# Fitting a nanobody to a helical face of shikimate kinase

How does a binder cover a surface that is part oily and part polar? This site on Latilactobacillus shikimate kinase mixes hydrophobic side chains with glutamines and charged groups. Burying the first kind pays, while burying the others costs energy unless they find partners.

Target: MQLILIGFMGSGKTTIARKVAHHFKSEWIDLDKYIMREQQMTINEIFAIKGQSAFRQMEFEALAKLVQEDVVIATGGGVVDDAQTRYLLEQSGIPIFYLNGSYEAHWRRVSRNDRRPLVNQLGHDGLRELYHERRPKYYRLADYTIFFQHKTPNMMLTEIEGQLPRIQKKLAKRHA

Starting nanobody: EVQLVESGGGLVQAGGSLRLSCVASGINSNLKFAAWYRQPPGNERDWVATIVGSRTAYADSVKGRFTVSRDNAKNTLYLQMNSLEPEDTATYYCWDQYRKIWGQGTLVTVSS

Here is the predicted structure of the unmutated complex.
């Protein structure tokens, strides 16, 4: 199957991608890990050595290949920053689910589980600003928004499964 | 309803060049999100290049040698292949991501 998860950091995209793929007996990919494996570099090394613009191009190139594969994709939080990558995803014909929560819910998950460089670089206030900048881009791109607060991963999977037939029918009509 | 027809394949010497074309026909046959794939003899179909909007992406094995382009007036996708190697021998297919359709393919044979 083909399905794309978008959302701010701390939304659980990788966990949900894995559960969706297992349920539908499909493969799944974390886009950031895919890029790191292809480049033989960490995300931090890519930014330091090649720059942020190079990383956005790597995201675009990886997605150009992967949207043609039978795979569930958990994207990085920043894929929505590049207009051409948004256009690629919009025109892909693949269902896009936005995993959304309040900024505070995202911050709680990030601060507990994560030593991400962006957290250290921006701090709490900088991350809040980035959240609000990106949120409308996720919302406009997504075919369906799932609010993750007070839901288990199984509840989110059930919601995705319930929405898929309607979304797939709508995408087929648009791209016909 | 929309059909893709590749052409321009043939036999070429190593180091040579070839230009493939993919013409889209039918109602509303715009090639907005399109790609080239290739299937070497006895192997699986591999991604070669993609054009979407104004941006292109290439497989590492063809970067710097191949160029994908589009002529919107002719609804035609092109693949310019330079510095061809025997490993480029394959059937080349046009793919429309937006409509999820394949062309019939055109054979490219690169001799040493």
């Amino acid at each position: 199957m083909q399905l794309i998860l978008i959302g701010f950091m701390g939304s659980g995209k990788t966990t949900i991608a894995r559960k969706v793929a297992h349920h539908f007996k499909s493969e799944w990919i974390d886009l950031d890990k895919y890029i790191m494996r292809e480049q033989q570099m960490t995300i931090n090394e890519i930014f330091a050595i090649k720059g942020q613009s190079a990383f956005r191009q790597m995201e675009f190139e990886a997605l150009a290949k992967l949207v043609q594969e039978d795979v569930v994709i958990a994207t990085g939080g920043g894929v929505v920053d590049d207009a051409q990558t948004r256009y690629l995803l919009e025109q892909s014909g693949i269902p896009i689910f936005y995993l959304n929560g309040s900024y505070e819910a995202h911050w709680r998950r990030v601060s507990r589980n994560d030593r991400r460089p962006l957290v250290n670089q921006l701090g709490h206030d900088g991350l809040r600003e980035l959240y609000h900048e990106r949120r409308p881009k996720y919302y406009r791109l997504a075919d369906y928004t799932i609010f993750f607060q007070h839901k288990t991963p199984n509840m989110m999977l059930t919601e995705i499964e319930g929405q898929l037939p309607r979304i797939q029918k709508k995408l087929a009509k648009r791209h016909a | 309803e929309v059909q893709l027809v590749e052409s321009g394949g043939g036999l070429v010497q190593a180091g040579g060049s070839l230009r493939l074309s993919c013409v889209a026909s039918g109602i509303n046959s715009n090639l907005k999100f399109a790609a080239w794939y290739r299937q070497p003899p006895g192997n699986e179909r591999d991604w070669v290049a993609t054009i979407v909007g104004s941006r292109t992406a290439y497989a590492d094995s063809v970067k710097g040698r191949f160029t994908v382009s589009r002529d919107n007036a002719k609804n035609t996708l092109y693949l310019q292949m330079n510095s061809l190697e025997p490993e480029d021998t394959a059937t080349y297919y046009c793919w429309d991501q937006y409509r999820k359709i394949w062309g019939q393919g055109t054979l490219v044979t690169v001799s040493s």

Numbering runs sequentially along each chain, not by an antibody scheme. Every structure and binding change here is a computational prediction, not an observation. Each trial edits the working design, the best nanobody so far, and its edits are kept only if they improve on it.

## Trial 1: A35G, G53V, T56I

In CDR1, A35 has no steady contact. In CDR2, G53 grazes target Q84 and Y87, and T56 grazes target Q57 and F60. Is this variant likely to gain or lose affinity?

Result: Likely to lose a great deal. No reliable pose emerges, and such faint contacts do not explain why.

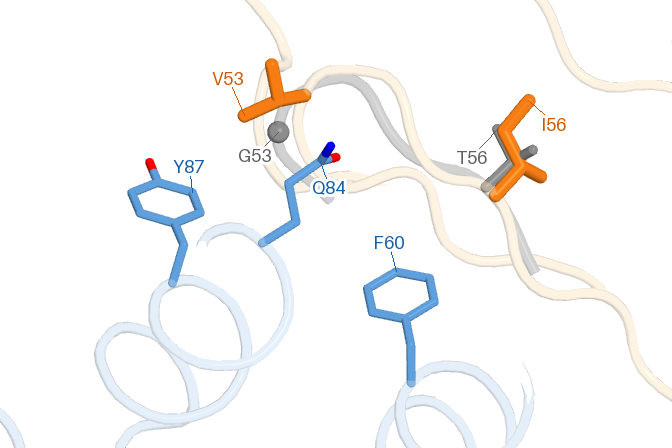
T56I and G53V near target F60, Q84 and Y87, with old side chains gray, new ones orange and target residues blue. Throughout, dashed lines are the polar contacts of just the one model drawn; the text counts only contacts that most of the models share.

## Trial 2: F33Q

F33, in CDR1, rests against target V67, L88, Q91 and S92. Does glutamine cost us any binding?

Result: Yes, a large loss is predicted. The pose becomes uncertain, perhaps because a polar amide suits this partly oily patch poorly.

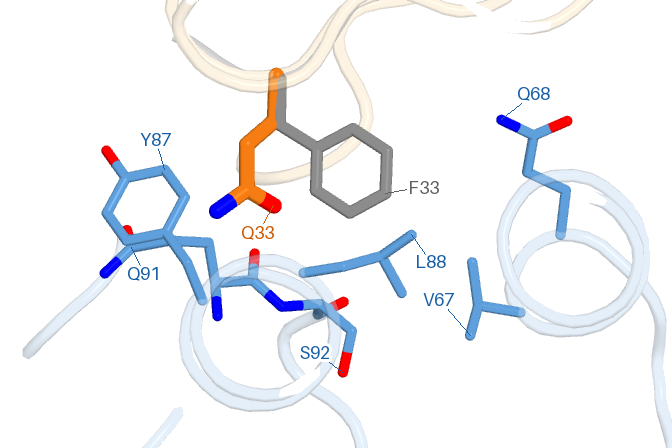
F33Q overlaid on the earlier pose, near target V67, L88, Q91 and S92.

## Trial 3: F33M, G53S

The same ring becomes a flexible methionine, while G53, beside target Q84 and Y87, gains a hydroxyl. Is this a predicted improvement?

Result: No, a long step backward, with no dependable pose. Methionine is hydrophobic, so either that is insufficient or serine does the harm.

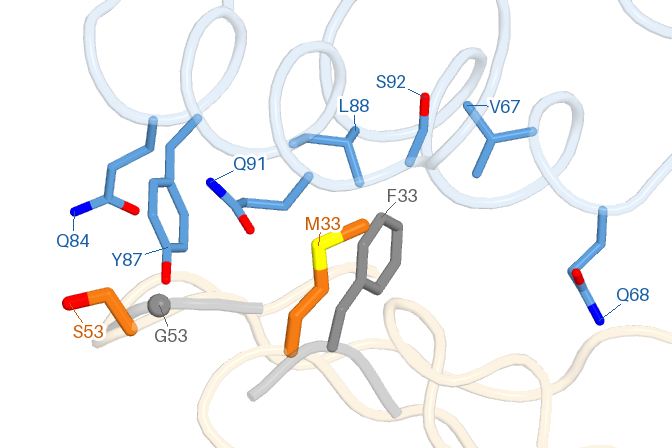
F33M and G53S near target V67, Q84, Y87 and L88.

## Trial 4: T56W

T56 only brushes target Q57 and F60. Does a tryptophan variant bind less well?

Result: Yes, far less well in the model, which cannot place it reliably. The bulky ring may disturb CDR2, though the contacts offer no explanation.

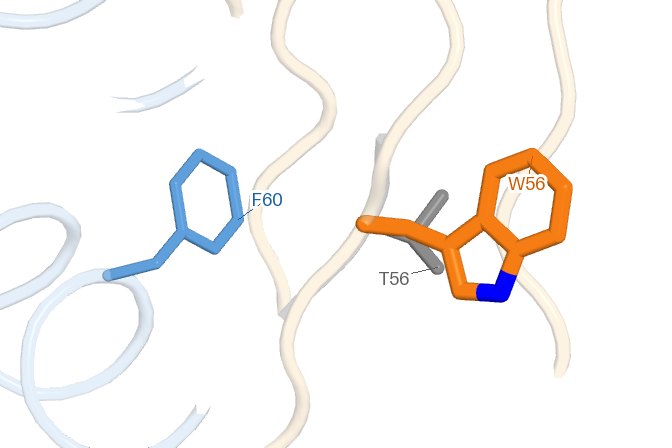
T56W beside target F60.

## Trial 5: Y98Q, K100A

In CDR3, Y98 lies against target H175 and hydrogen-bonds to the backbone of target R174. K100 hydrogen-bonds to target Q2. Should affinity rise or fall?

Result: It is expected to fall sharply, leaving no credible pose. Losing either the ring or the lysine's donor group could be responsible.

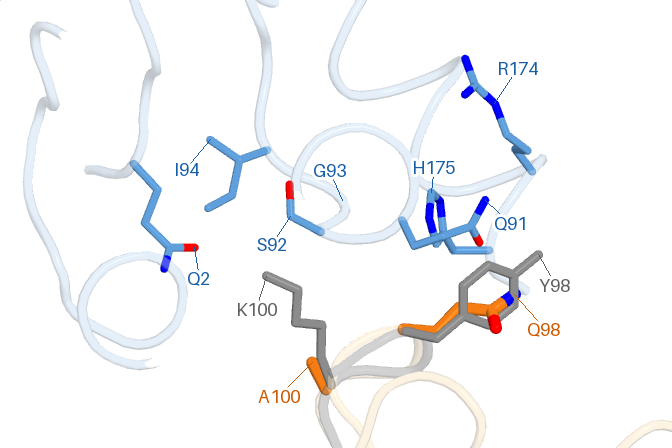
Y98Q and K100A overlaid on the earlier pose, near target Q2, R174 and H175.

## Trial 6: T50F, G53Q, A57Y

In CDR2, T50 touches target A64, G53 skims target Q84 and Y87, and A57 meets target F60 and E61. Does enlarging them cost binding?

Result: Yes, the predicted cost is heavy and the pose unresolved. Together, the larger side chains may crowd the target's helices.

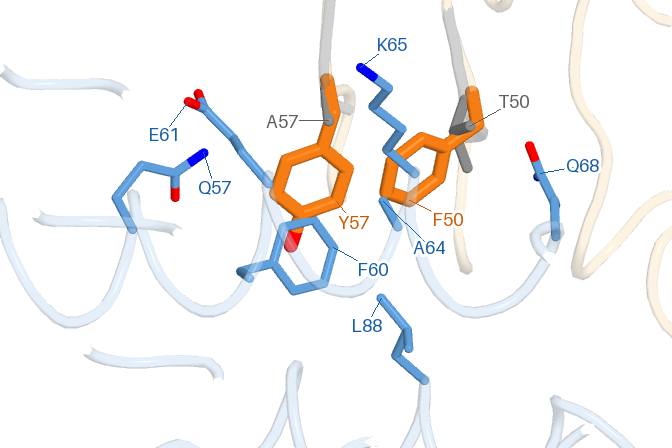
A57Y and T50F overlaid on the earlier pose, near target F60, E61 and A64.

## Trial 7: K100W

Here K100, the partner of target Q2, changes alone. Does tryptophan improve on the working design?

Result: No, it is computed to be far worse, without a trustworthy pose. A rigid ring probably cannot replace lysine's flexible, charged reach.

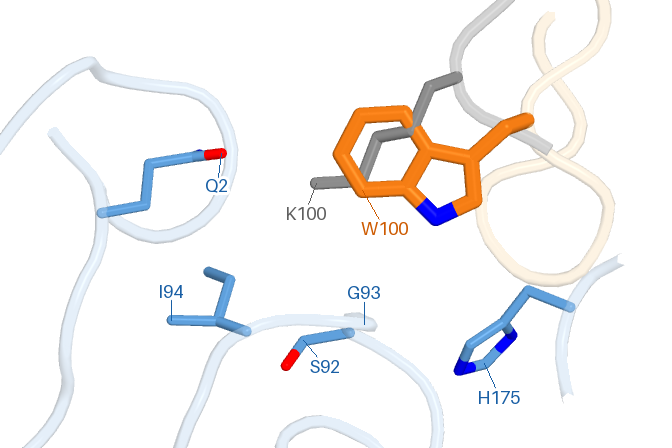
K100W near target Q2, I94 and H175.

## Trial 8: V52W, Q97Y

V52, in CDR2, nestles against target F60, Y87 and L88. Q97, in CDR3, touches target V67 and S92 and hydrogen-bonds to their backbone. Do aromatic replacements bind less well?

Result: Yes, much less well by prediction, and no clear pose remains. Either ring might overfill its space.

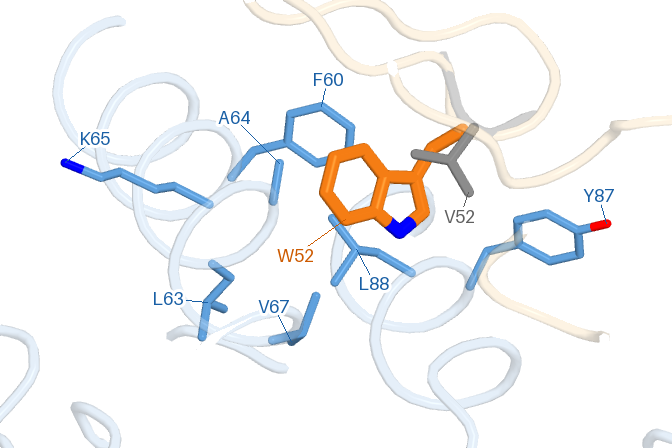
V52W overlaid on the earlier pose, near target F60, Y87 and L88.

## Trial 9: A35T, T56L

A35 lacks a steady partner, and T56 just reaches target Q57 and F60. Is a gain or a loss likely?

Result: A loss is likely, plain but smaller than the earlier ones. The pose is doubtful, and the contacts give no reason.

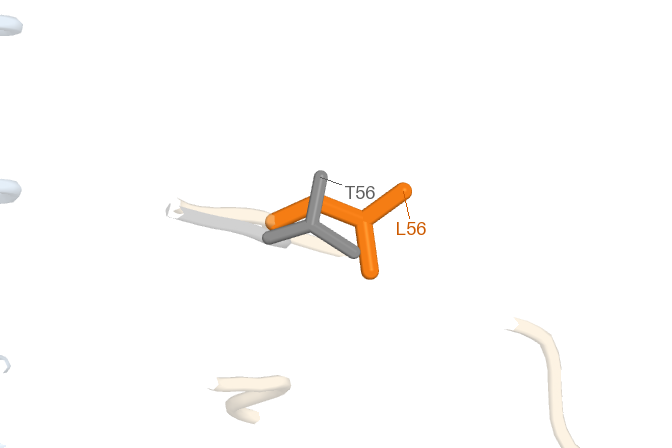
T56L, with no target residue close enough to draw.

## Trial 10: R55L, K100R

R55, in CDR2, lies against target F60 and Q84 and forms a salt bridge with target D82. K100 bonds to target Q2. Do these edits cost any binding?

Result: No, they bring a large predicted gain, and both enter the working design. L55 gives up the salt bridge but adds target Y87 to its contacts, while R100 keeps the Q2 bond. Binder T50 gains a hydrogen bond to target A64's backbone, and binder V52 leaves target F60 and L88. Leucine plausibly suits its aromatic neighbors, but neither edit is tested alone.

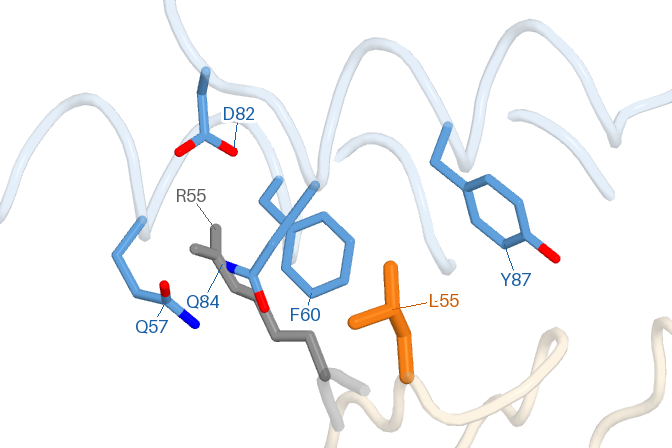
R55L near target F60, D82, Q84 and Y87.

## Trial 11: T50H, T56L, Y98H

T50 now hydrogen-bonds to target A64 and Q68, and T56 grazes target F60. Y98 contacts target Q91 and H175, bonding to the former's backbone. Is this variant an improvement?

Result: No, a major predicted setback. The nanobody docks differently, with H50 at target Y34 and R37, H98 around target H22, and L56 without steady contact. The histidines may fail to sustain the original hydrogen bonds.

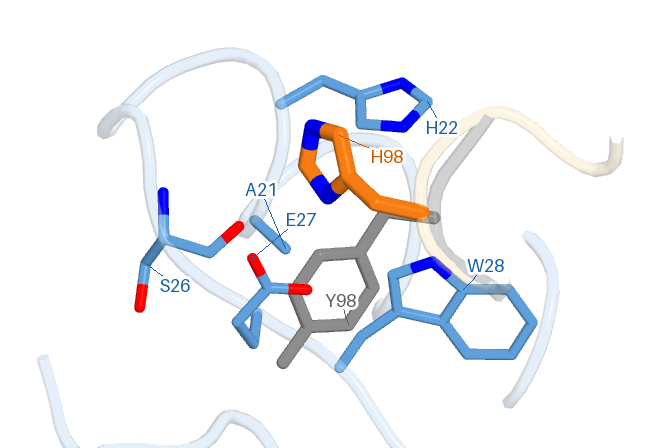
Y98H near target A21, H22, S26 and E27, with the old binder overlaid on the new pose.

## Trial 12: L55I, R99K, R100E

L55 sits against target F60, Q84 and Y87. In CDR3, R99 brushes target H175 and A176, and R100 bonds to target Q2. Does this variant bind less well?

Result: Yes, far less well in the calculation, with no settled pose. Charge reversal near target D70 is one suspect, although isoleucine's branching could also matter.

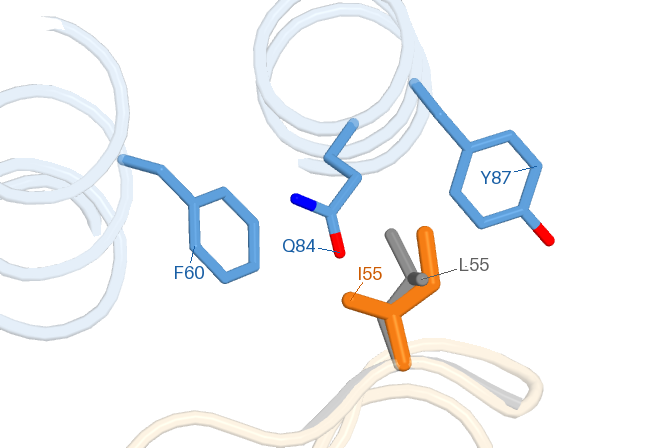
L55I overlaid on the earlier pose, near target F60, Q84 and Y87.

## Trial 13: F33L

F33 now spans target V67, Q68, L88, Q91 and S92. Is leucine likely to gain or lose affinity?

Result: Likely to gain, and the working design keeps it. L33 touches only target S92, but binder A35 and Y37 reach target Q68, and binder V52 regains target L88. Binder T50 loses its Q68 bond. A compact hydrophobic side chain may let its neighbors seat better.

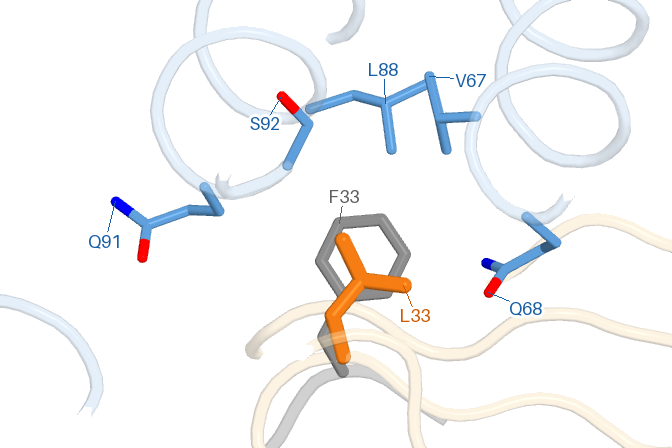
F33L near target V67, Q68, L88, Q91 and S92.

## Trial 14: A35D, R100K

A35 now touches target Q68, while R100 bonds to target Q2 and forms a salt bridge with target D70. Is there a cost in binding?

Result: Yes, a steep predicted one, and the pose is unreliable. Burying an aspartate is probably expensive, and lysine may bridge those partners less well.

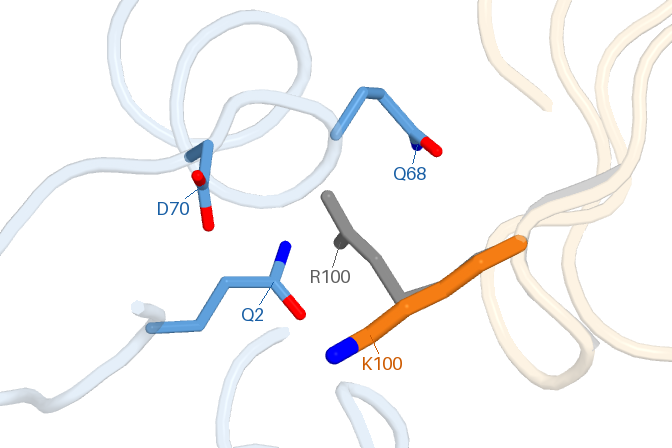
R100K overlaid on the earlier pose, near target Q2, Q68 and D70.

## Trial 15: K32F

K32, in CDR1, has no steady target contact. Is phenylalanine predicted to be an improvement?

Result: No, a large step backward. The nanobody adopts another pose, where F32 merely grazes target T158. The contacts do not explain the move.

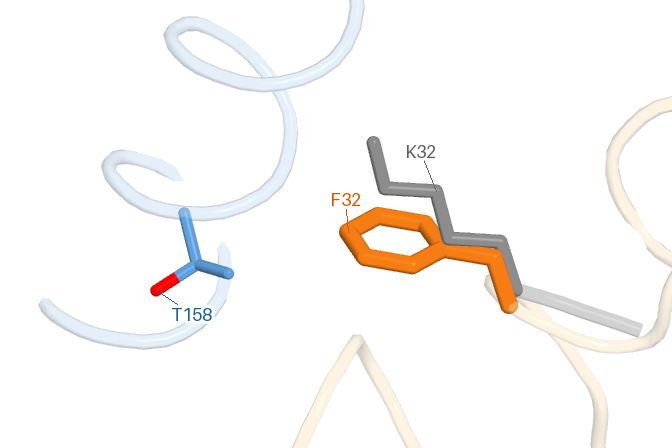
K32F near target T158, with the old binder overlaid on the new pose.

## Trial 16: L33F, Y98D

L33 touches target S92, while Y98 lies against and hydrogen-bonds to target Q91 and H175. Does this pair of edits weaken binding?

Result: Yes, greatly, according to the model. F33 recovers its former contacts, D98 scarcely reaches tyrosine's partners, and binder A35, Y37 and W95 lose interactions with target Q68. Undoing F33L accounts for only a moderate loss, so aspartate probably adds to it.

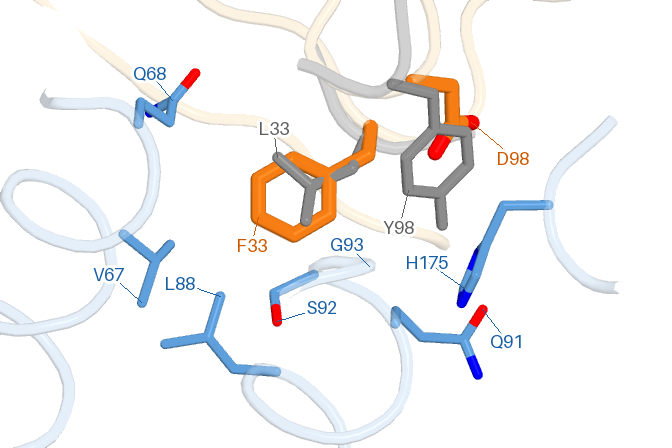
L33F and Y98D near target V67, Q68, Q91 and H175.

## Trial 17: W95F

W95, in CDR3, presses against target Q68 and hydrogen-bonds to it. Should phenylalanine raise or lower affinity?

Result: It is expected to lower it sharply. F95 keeps the contact but cannot hydrogen-bond, and binder R100 shifts from target Q2 to the backbone of target Q68. Tryptophan's ring NH appears to matter.

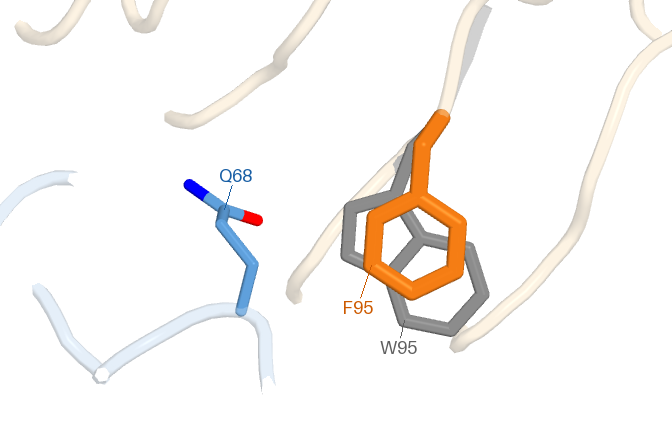
W95F beside target Q68.

## Trial 18: K32F, S54D, Q97K

K32 and CDR2's S54 have no steady partners. Q97 touches target Q68 and hydrogen-bonds to target Q2 and the backbone of target V67 and S92. Do these edits cost binding?

Result: No, they give a clear predicted gain, and all are kept. F32 meets target Q91, while D54 has no steady contact. K97 retains the Q2 and S92 bonds and lies along target V67, Q68 and I94, and binder T50 regains its Q68 bond. Since K32F alone fares badly, the gain seems to need one or both companions.

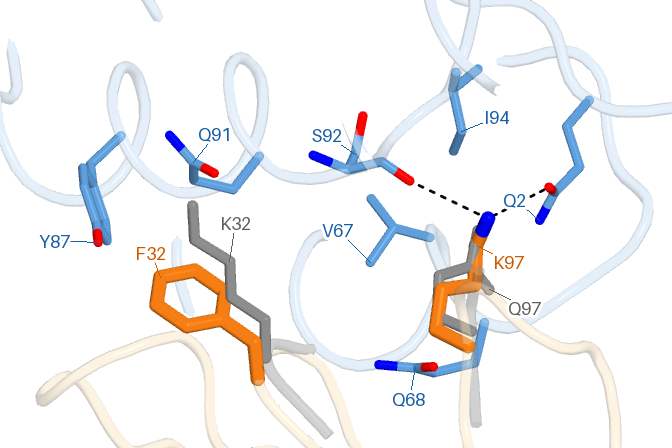
Q97K and K32F near target Q2, V67, Q68, Q91 and I94.

## What this target wants

The best design carries K32F, F33L, S54D, R55L, Q97K and K100R. It is predicted to bind far better than the start, with a confidently modelled interface.

Final nanobody: EVQLVESGGGLVQAGGSLRLSCVASGINSNLFLAAWYRQPPGNERDWVATIVGDLTAYADSVKGRFTVSRDNAKNTLYLQMNSLEPEDTATYYCWDKYRRIWGQGTLVTVSS

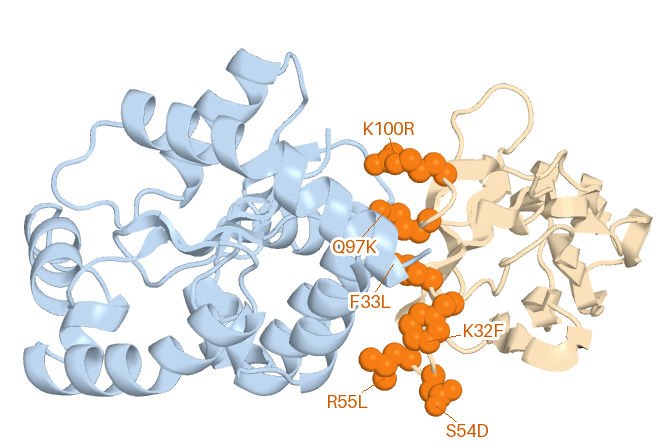
The final complex, with the target pale blue, the binder pale orange and changed side chains as orange spheres.

The predictions favor modest hydrophobic side chains at binder positions 33, 52 and 55: leucine near target S92, and valine and leucine around target F60, Y87 and L88. Small T50 and A57 fit against the helix bearing target E61 and A64, while framework W47 and K63 add packing and a salt bridge.

In CDR3, they favor rings that also hydrogen-bond: W95 at target Q68, and Y98 at target Q91 and H175. Long, positive side chains at binder 97 and 100 suit the region of target Q2 and D70, though both arrive alongside other edits.

They disfavor glutamine at binder 33, tryptophan at 56 or 100, and phenylalanine at 95, or at 32 on its own. On weaker evidence from combined edits, they also argue against bulky rings at 50, 52 and 57, replacing G53, and acids at 35, 98 and 100.